Mutating an antibody Fv against Darcynin

The binder covers a stretch of helix on Darcynin, a protein from an unclassified Rhizobacter, along with the loop and strand that follow it and a nearby acidic patch. Every structure and outcome here is a computed prediction, and none comes from an assay.

Target sequence: MSRVHTFFMLLQATSHWRSLDAEQRAAFRERVLVLVFQNFPSLRLRQFETCASRWDTQCAEVAVWETPDLDEYHAAVEALHACEYFGRPYFEVINVIPTRGECWREDDFAVSQSCAL

Starting Fv: VH: EVQLLESGGGVVQPGGSLRLSCAASGFTFSTYIMNWVRQAPGRGLEWVSAISRSGSNTYYADSVKGRFTISRDNSKNTLYLQMNSLRAEDTAVYYCAKRKLVLYSSGRYSKDGYWGQGTLVTVSS VL: DIVMTQSPLSLPVTPGEPASISCRSSQSSSDPWRPITVDWYLQKPGQSPQLLIYLISNRASGVPDRFSGSGSGTDFTLKISRVEAEDVGVYYCMQAEGYPITFGQGTRLEIK

Predicted starting complex, target first:
Amino acid sequence: MSRVHTFFMLLQATSHWRSLDAEQRAAFRERVLVLVFQNFPSLRLRQFETCASRWDTQCAEVAVWETPDLDEYHAAVEALHACEYFGRPYFEVINVIPTRGECWREDDFAVSQSCAL
Amino acid sequence: EVQLLESGGGVVQPGGSLRLSCAASGFTFSTYIMNWVRQAPGRGLEWVSAISRSGSNTYYADSVKGRFTISRDNSKNTLYLQMNSLRAEDTAVYYCAKRKLVLYSSGRYSKDGYWGQGTLVTVSS
Amino acid sequence: DIVMTQSPLSLPVTPGEPASISCRSSQSSSDPWRPITVDWYLQKPGQSPQLLIYLISNRASGVPDRFSGSGSGTDFTLKISRVEAEDVGVYYCMQAEGYPITFGQGTRLEIK
Repeated sequence: MSRVHTFFMLLQATSHWRSLDAEQRAAFRERVLVLVFQNFPSLRLRQFETCASRWDTQCAEVAVWETPDLDEYHAAVEALHACEYFGRPYFEVINVIPTRGECWREDDFAVSQSCAL
Repeated sequence: EVQLLESGGGVVQPGGSLRLSCAASGFTFSTYIMNWVRQAPGRGLEWVSAISRSGSNTYYADSVKGRFTISRDNSKNTLYLQMNSLRAEDTAVYYCAKRKLVLYSSGRYSKDGYWGQGTLVTVSS
Repeated sequence: DIVMTQSPLSLPVTPGEPASISCRSSQSSSDPWRPITVDWYLQKPGQSPQLLIYLISNRASGVPDRFSGSGSGTDFTLKISRVEAEDVGVYYCMQAEGYPITFGQGTRLEIK
């Protein structure tokens, strides 16, 4: 069975992460994405900074994981513990929100995404 | 010492079947995604199939879907490729391969890209 | 599927002179956080492929520093600063950003 699982991982950034400049952060994000994709070609990881203008600052970033293989997800998380992502750490997990893996179809309603300030 | 040893190749008529094996040693086999890659005589490399660490997910090139089945036995450190309904165009040397990328805390990468010696499959009448 | 196109397919080189091999992907990555990267393999006559360069520009263990890789987007290049007789073989670029994994057609490097 090859159902795609989607997880929303809510992350808090640490002072180690905040101490990096923008180029250092971008370089690290690229290295992490390369690490994950090279080891787990079926796994997708997308990570977003939250819109901090409103404050509810419960999380600094959201990582979205999609995989047909839960073993790959767990192995990828282990790999992140072995590097600075979770190892230094740069990020700490606040919560992981699993989903049913199906979203509402685009033709059900128009979707407009904007970051509310 | 890492070793990947393919076996089970041979000569078979069109429509026939073969089962390839790849015996692994010198690394923790169960933690690697494994691949089969083939090379027809005088031709380039073509990826054939991959299998997840646990064996629960399998991936195939369109040219072999429905005819080939990849599997693994982590207790025996062995990767398999069951090839059915073989065709002349399946004639090739078949390699098993492992790859792993490591990111060190320094920010440096290291990549493992080891391939076995290959086993020849010839499909001819 | 991402098609990888190599150029040239045949590359005769005088020993001691540089060589350059191009590899181009048929499309950009569909995920802006997941750019296409390439690995380069060398298959010497009668041998299995050996990893030469990974992630565009990193040399694998034991690979001489006369080999270098570069590129971004859809265009990637392998360079050999001074070709030696032992460099003879077929060079393949490979991408593995998802399934299927795909290789270029190969570039046969020969001493002329």

Binder residues are marked HC (heavy chain) or LC (light chain), and unmarked residues belong to the target. Numbering runs sequentially along each chain and follows no antibody scheme. Each step mutates the current lead, the best design so far, which at first is the starting Fv.

The first step is HC K111P in CDR-H3, where the lysine hydrogen-bonds to Q38 on the target helix. Carrying HC K111P, the binder is predicted to interact more weakly than the current lead, and the mutation is dropped. The variant has no reliable pose, so its contacts are unknown. Proline cannot donate a hydrogen bond and restricts the backbone, and either could be the cost.

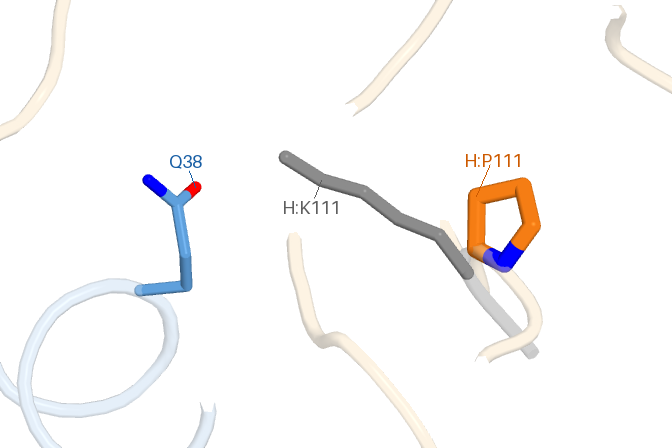
HC K111P beside Q38, with the old side chain in gray, the new one in orange and target residues in blue. Dashes in these pictures mark polar contacts in a single prediction; the text follows the consensus of the predictions, so the two can differ.

The next step pairs HC S54E with HC Y109R. The CDR-H2 serine hydrogen-bonds to D71, while the CDR-H3 tyrosine lies against R31 and V34 and bonds to the R31 backbone. The prediction is a looser binder than the current lead, so neither is kept. The pose is uncertain. Each mutation brings a charge near a like one, glutamate by D71 and arginine by R31, but their effects cannot be separated.

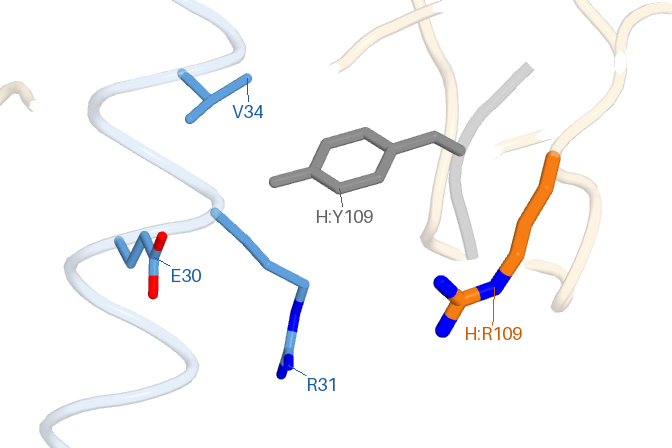
HC Y109R near E30, R31 and V34, with the variant laid onto the earlier design's pose.

LC Y99F removes the hydroxyl from a CDR-L3 tyrosine resting on loop residues P41 and S42. The mutation is predicted to be roughly neutral for affinity, and the tyrosine stays. The ring may matter more than the hydroxyl, though without a dependable pose this is tentative.

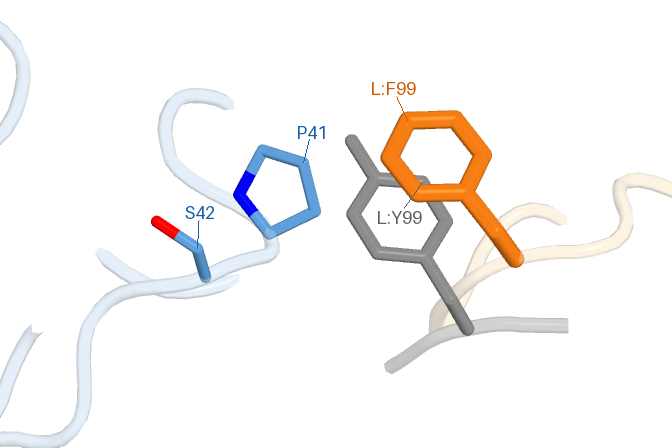
LC Y99F next to P41 and S42.

HC R99T and HC G107N come together in CDR-H3. The arginine hydrogen-bonds to both the side chain and backbone of Q38, and the glycine only grazes R31. When the pair is introduced, predicted binding declines, and the current lead stands. The variant cannot be placed with confidence. Threonine may be too short to reach Q38, or the loop may need glycine's flexibility.

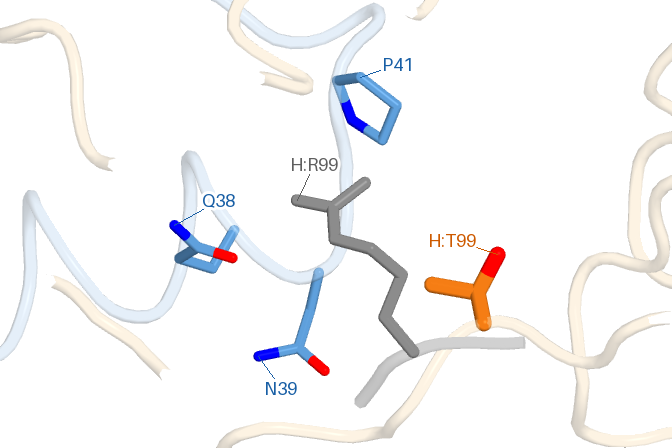
HC R99T with Q38, N39 and P41.

HC N57S shortens a CDR-H2 asparagine that sits against D69 and hydrogen-bonds to it. With this mutation, the modelled interaction is stronger than that of the current lead, and the variant takes its place. The serine keeps the bond, and neighboring HC S56 gains its own to D69. A smaller side chain probably lets both hydroxyls approach the carboxylate.

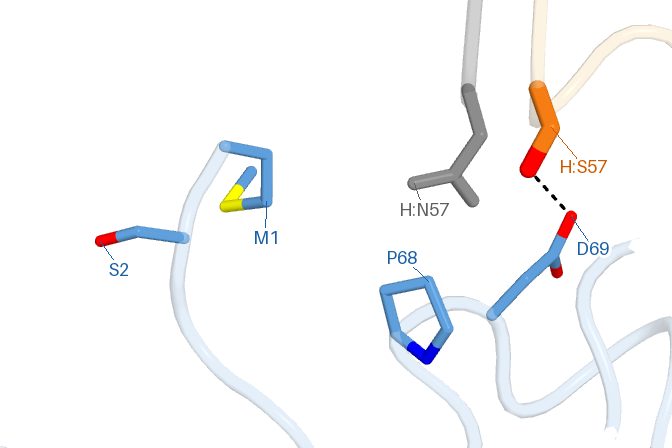
HC N57S near M1, S2, P68 and D69.

LC E97T replaces a CDR-L3 glutamate that has no lasting contact with the target. This variant is likely a tighter binder, by prediction, and becomes the current lead. The threonine only brushes F37. Elsewhere, HC Y59 gains a hydrogen bond to the S42 backbone, and HC S56 switches from D69 to D71. Removing a charge near a hydrophobic residue may help, though the small direct contact explains little.

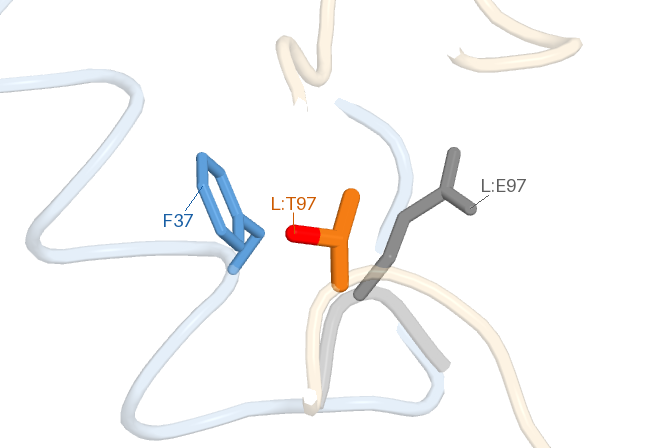
LC E97T beside F37.

HC Y109V puts a small aliphatic side chain in place of the tyrosine lying on R31 and V34. The computed effect on affinity is about neutral, so the current lead is unchanged. Valine still touches R31 but not V34. HC L101 picks up L35 and HC L103 picks up F28, while HC S54 leaves D71 and HC S56 moves back to D69. These gains and losses may cancel, and the aromatic ring appears dispensable.

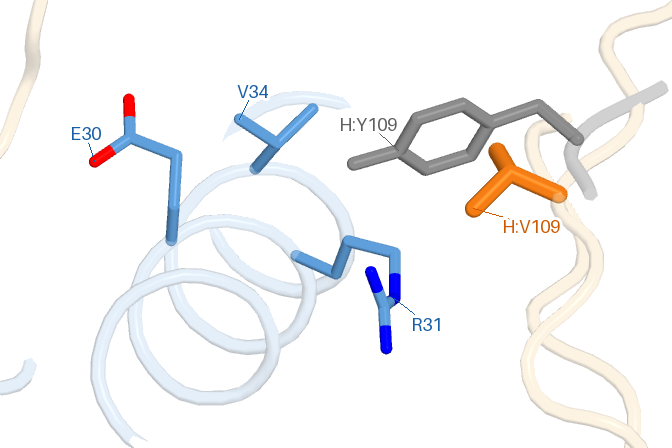
HC Y109V with E30, R31 and V34.

HC S56G removes the CDR-H2 hydroxyl that now bonds to D71. When it is introduced, predicted binding holds steady, and the serine is retained. Glycine makes only marginal contact with D69. The lost bond seems to be worth little, perhaps because HC S54 and HC S57 already engage the two aspartates.

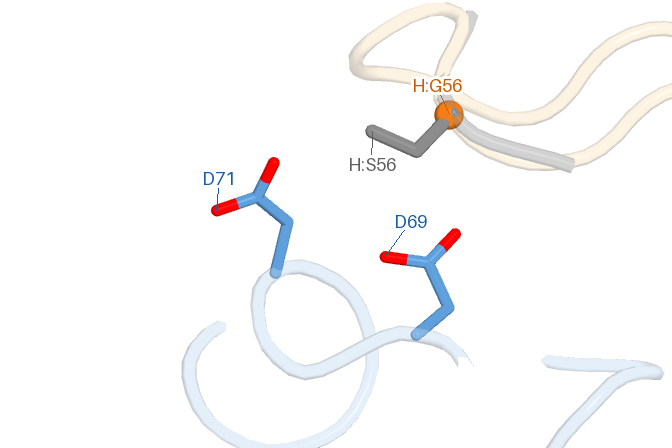
HC S56G near D69 and D71.

HC I33V trims one carbon from a CDR-H1 isoleucine that now rests on N39 and P41. Carrying it, the binder is expected to form a weaker interaction than the current lead, and it is set aside. Valine makes no consistent target contact. HC R53 leaves F40 and forms a salt bridge with E78, and LC W33 gains F37, but HC Y59 loses P41 and HC S56 loses D71. Isoleucine's extra reach probably helps seat the target loop.

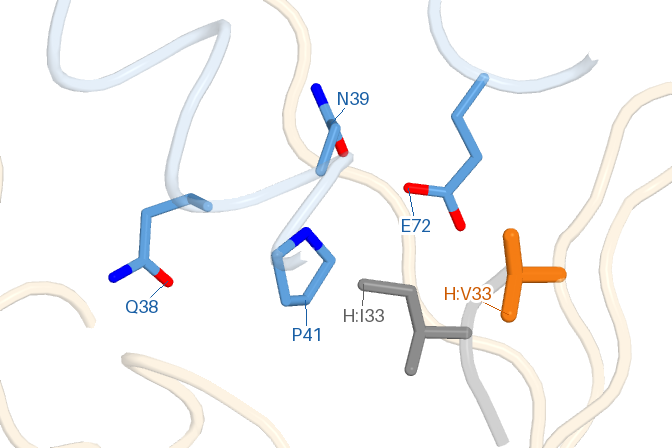
HC I33V among Q38, N39, P41 and E72.

The following step combines HC S57T and HC L103I. The serine bonds to D69, and the CDR-H3 leucine lies against R31 and L35. The variant is predicted to be a much looser binder than the current lead, and both mutations are discarded. Threonine keeps the bond and also presses on D69, and isoleucine touches the same two residues as leucine. HC S52 loses contact with E72, and HC Y59 loses its bond to S42. Both new side chains branch close to the backbone and may fit poorly, but the contacts hardly explain so large a drop, and neither can be singled out.

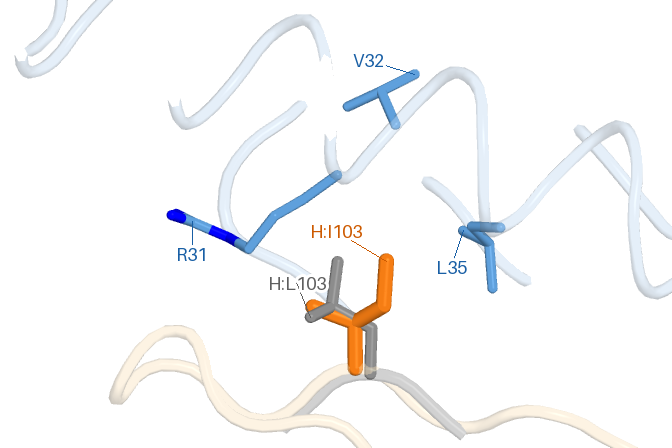
HC L103I against R31, V32 and L35.

HC S54L swaps the serine that touches and hydrogen-bonds to D71 for a hydrophobic residue. The mutation is predicted to reduce affinity and is not carried forward. Leucine still touches D71 but cannot bond to it, and HC S56 shifts from D71 to D69. Covering a carboxylate with a nonpolar group while removing its partners is a plausible penalty.

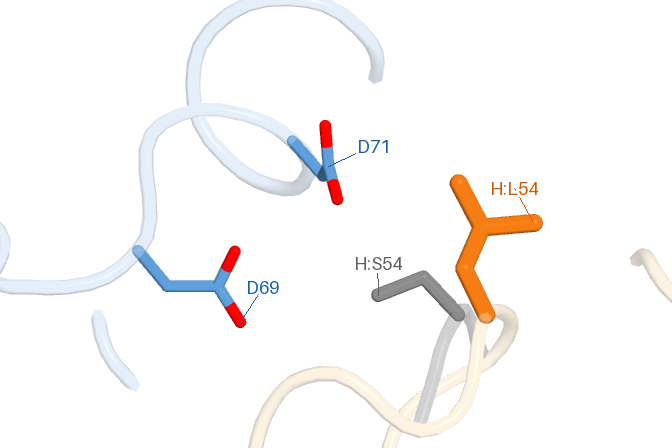
HC S54L beside D69 and D71.

LC A96S adds a hydroxyl to a CDR-L3 alanine with no stable target contact. When it enters the current lead, predicted binding improves, and the mutation is adopted. The serine hydrogen-bonds to Q38, and LC P35 comes into contact with F37. The likely benefit is another partner for the glutamine at very little added bulk.

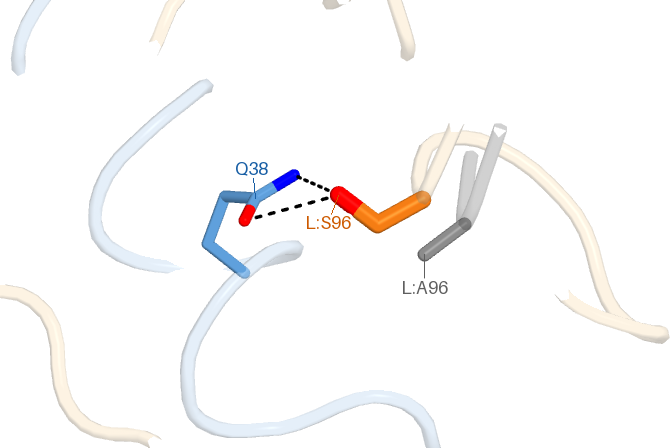
LC A96S next to Q38.

HC S57I replaces the serine bonded to D69 with a larger, nonpolar side chain. With it, the computed interaction is weaker than that of the current lead, so serine stays. Isoleucine contacts S42 instead of D69. HC S56 gains a bond to D69, but HC S52 loses E72 and HC S54 no longer sits snugly on D71. Together with the asparagine and threonine variants, this suggests the position suits a very small hydrogen-bond donor.

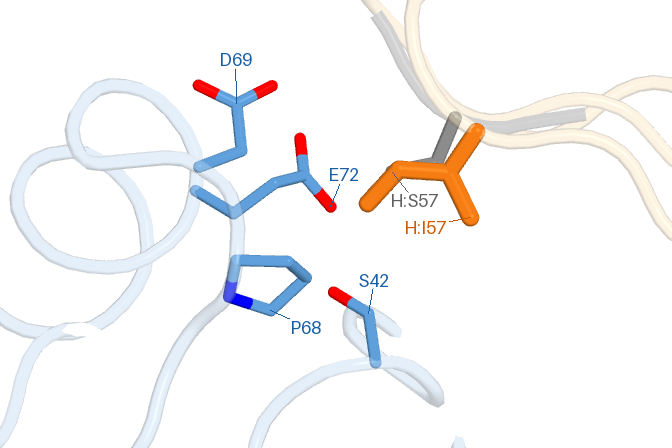
HC S57I with S42, P68, D69 and E72.

HC L101F enlarges a CDR-H3 leucine that lies on V34 and Q38 and bonds to N39 through its backbone. The prediction is a far looser binder than the current lead, and the leucine is kept. Phenylalanine preserves those contacts and adds L35, while HC L103 gains V32 and HC S56 bonds to D69. However, HC Y109 loses its bond to the R31 backbone, LC W33 loses Q47 and LC T97 loses F37. The ring may wedge the Fv out of position on the helix, disturbing both chains.

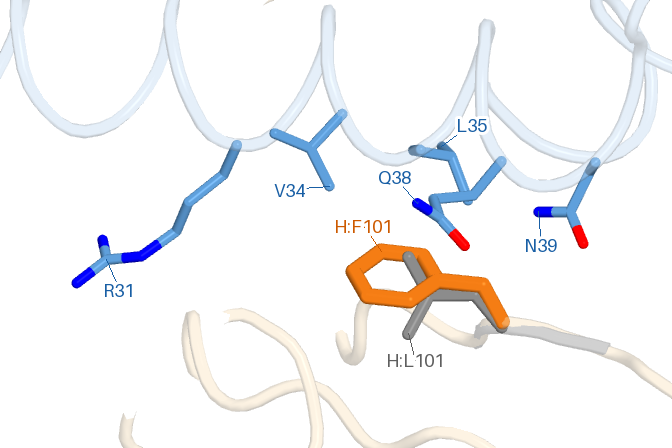
HC L101F against R31, V34, L35, Q38 and N39.

HC R99Y is tried together with LC I36E. The CDR-H3 arginine by now scarcely reaches Q38, and the CDR-L1 isoleucine has no persistent target contact. The pair is predicted to enhance affinity and joins the current lead. The tyrosine lies against Q38 and hydrogen-bonds to it, while the glutamate stays off the target. LC P35 gains E30 and L33, and HC S56 bonds to D69. HC K111 gives up its bond to Q38, LC R34 its bond to the P41 backbone, and LC T97 its contact with F37. The tyrosine offers the more direct explanation, but the glutamate could be reshaping CDR-L1, so the credit cannot be assigned.

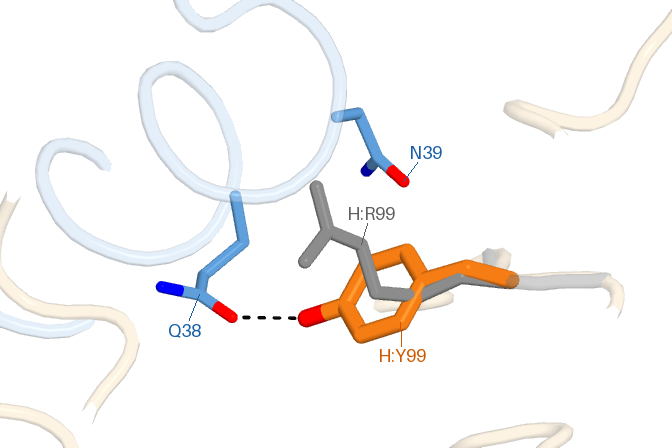
HC R99Y beside Q38 and N39.

The best design overall carries HC N57S, HC R99Y, LC I36E, LC A96S and LC E97T. It is predicted to bind far better than the starting Fv, and its interface is modelled with confidence.

Final Fv: VH: EVQLLESGGGVVQPGGSLRLSCAASGFTFSTYIMNWVRQAPGRGLEWVSAISRSGSSTYYADSVKGRFTISRDNSKNTLYLQMNSLRAEDTAVYYCAKYKLVLYSSGRYSKDGYWGQGTLVTVSS VL: DIVMTQSPLSLPVTPGEPASISCRSSQSSSDPWRPETVDWYLQKPGQSPQLLIYLISNRASGVPDRFSGSGSGTDFTLKISRVEAEDVGVYYCMQSTGYPITFGQGTRLEIK

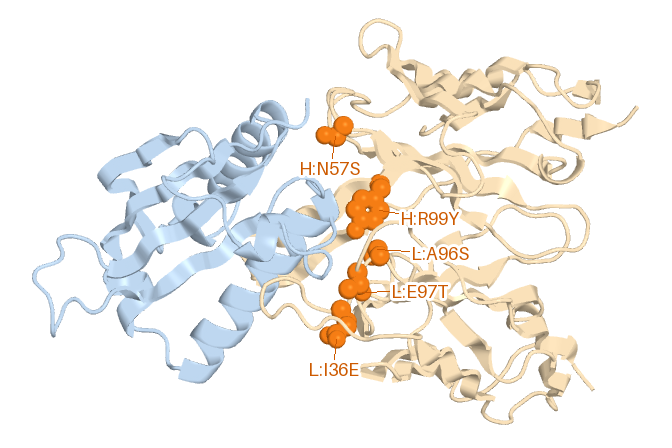
The final complex, with the target in pale blue, the binder in pale orange and the side chains that differ from the start as orange spheres.

Against this target, the predictions favor surrounding Q38 with neutral hydrogen-bond partners, here HC Y99, LC S96 and LC T37. The helix around it takes closely fitted hydrophobic side chains, with HC L101 and LC L55 on V34 and HC L103 on R31 and L35. The loop around P41 is held by isoleucine at HC 33 and rings at HC 59 and LC 99, while D69 and D71 suit small hydroxyls at HC 57 and HC 54. LC W33 spans L33 and the strand from R46 to F48, and LC D31 pairs with R44, though neither is tested by mutation.

The predictions tolerate valine at HC 109, glycine at HC 56 and, less certainly, phenylalanine at LC 99. They disfavor phenylalanine at HC 101, valine at HC 33, proline at HC 111 and bulky nonpolar residues facing the aspartates. Placing like charges beside D71 or R31 also looks unfavorable, although that evidence comes from a single paired step.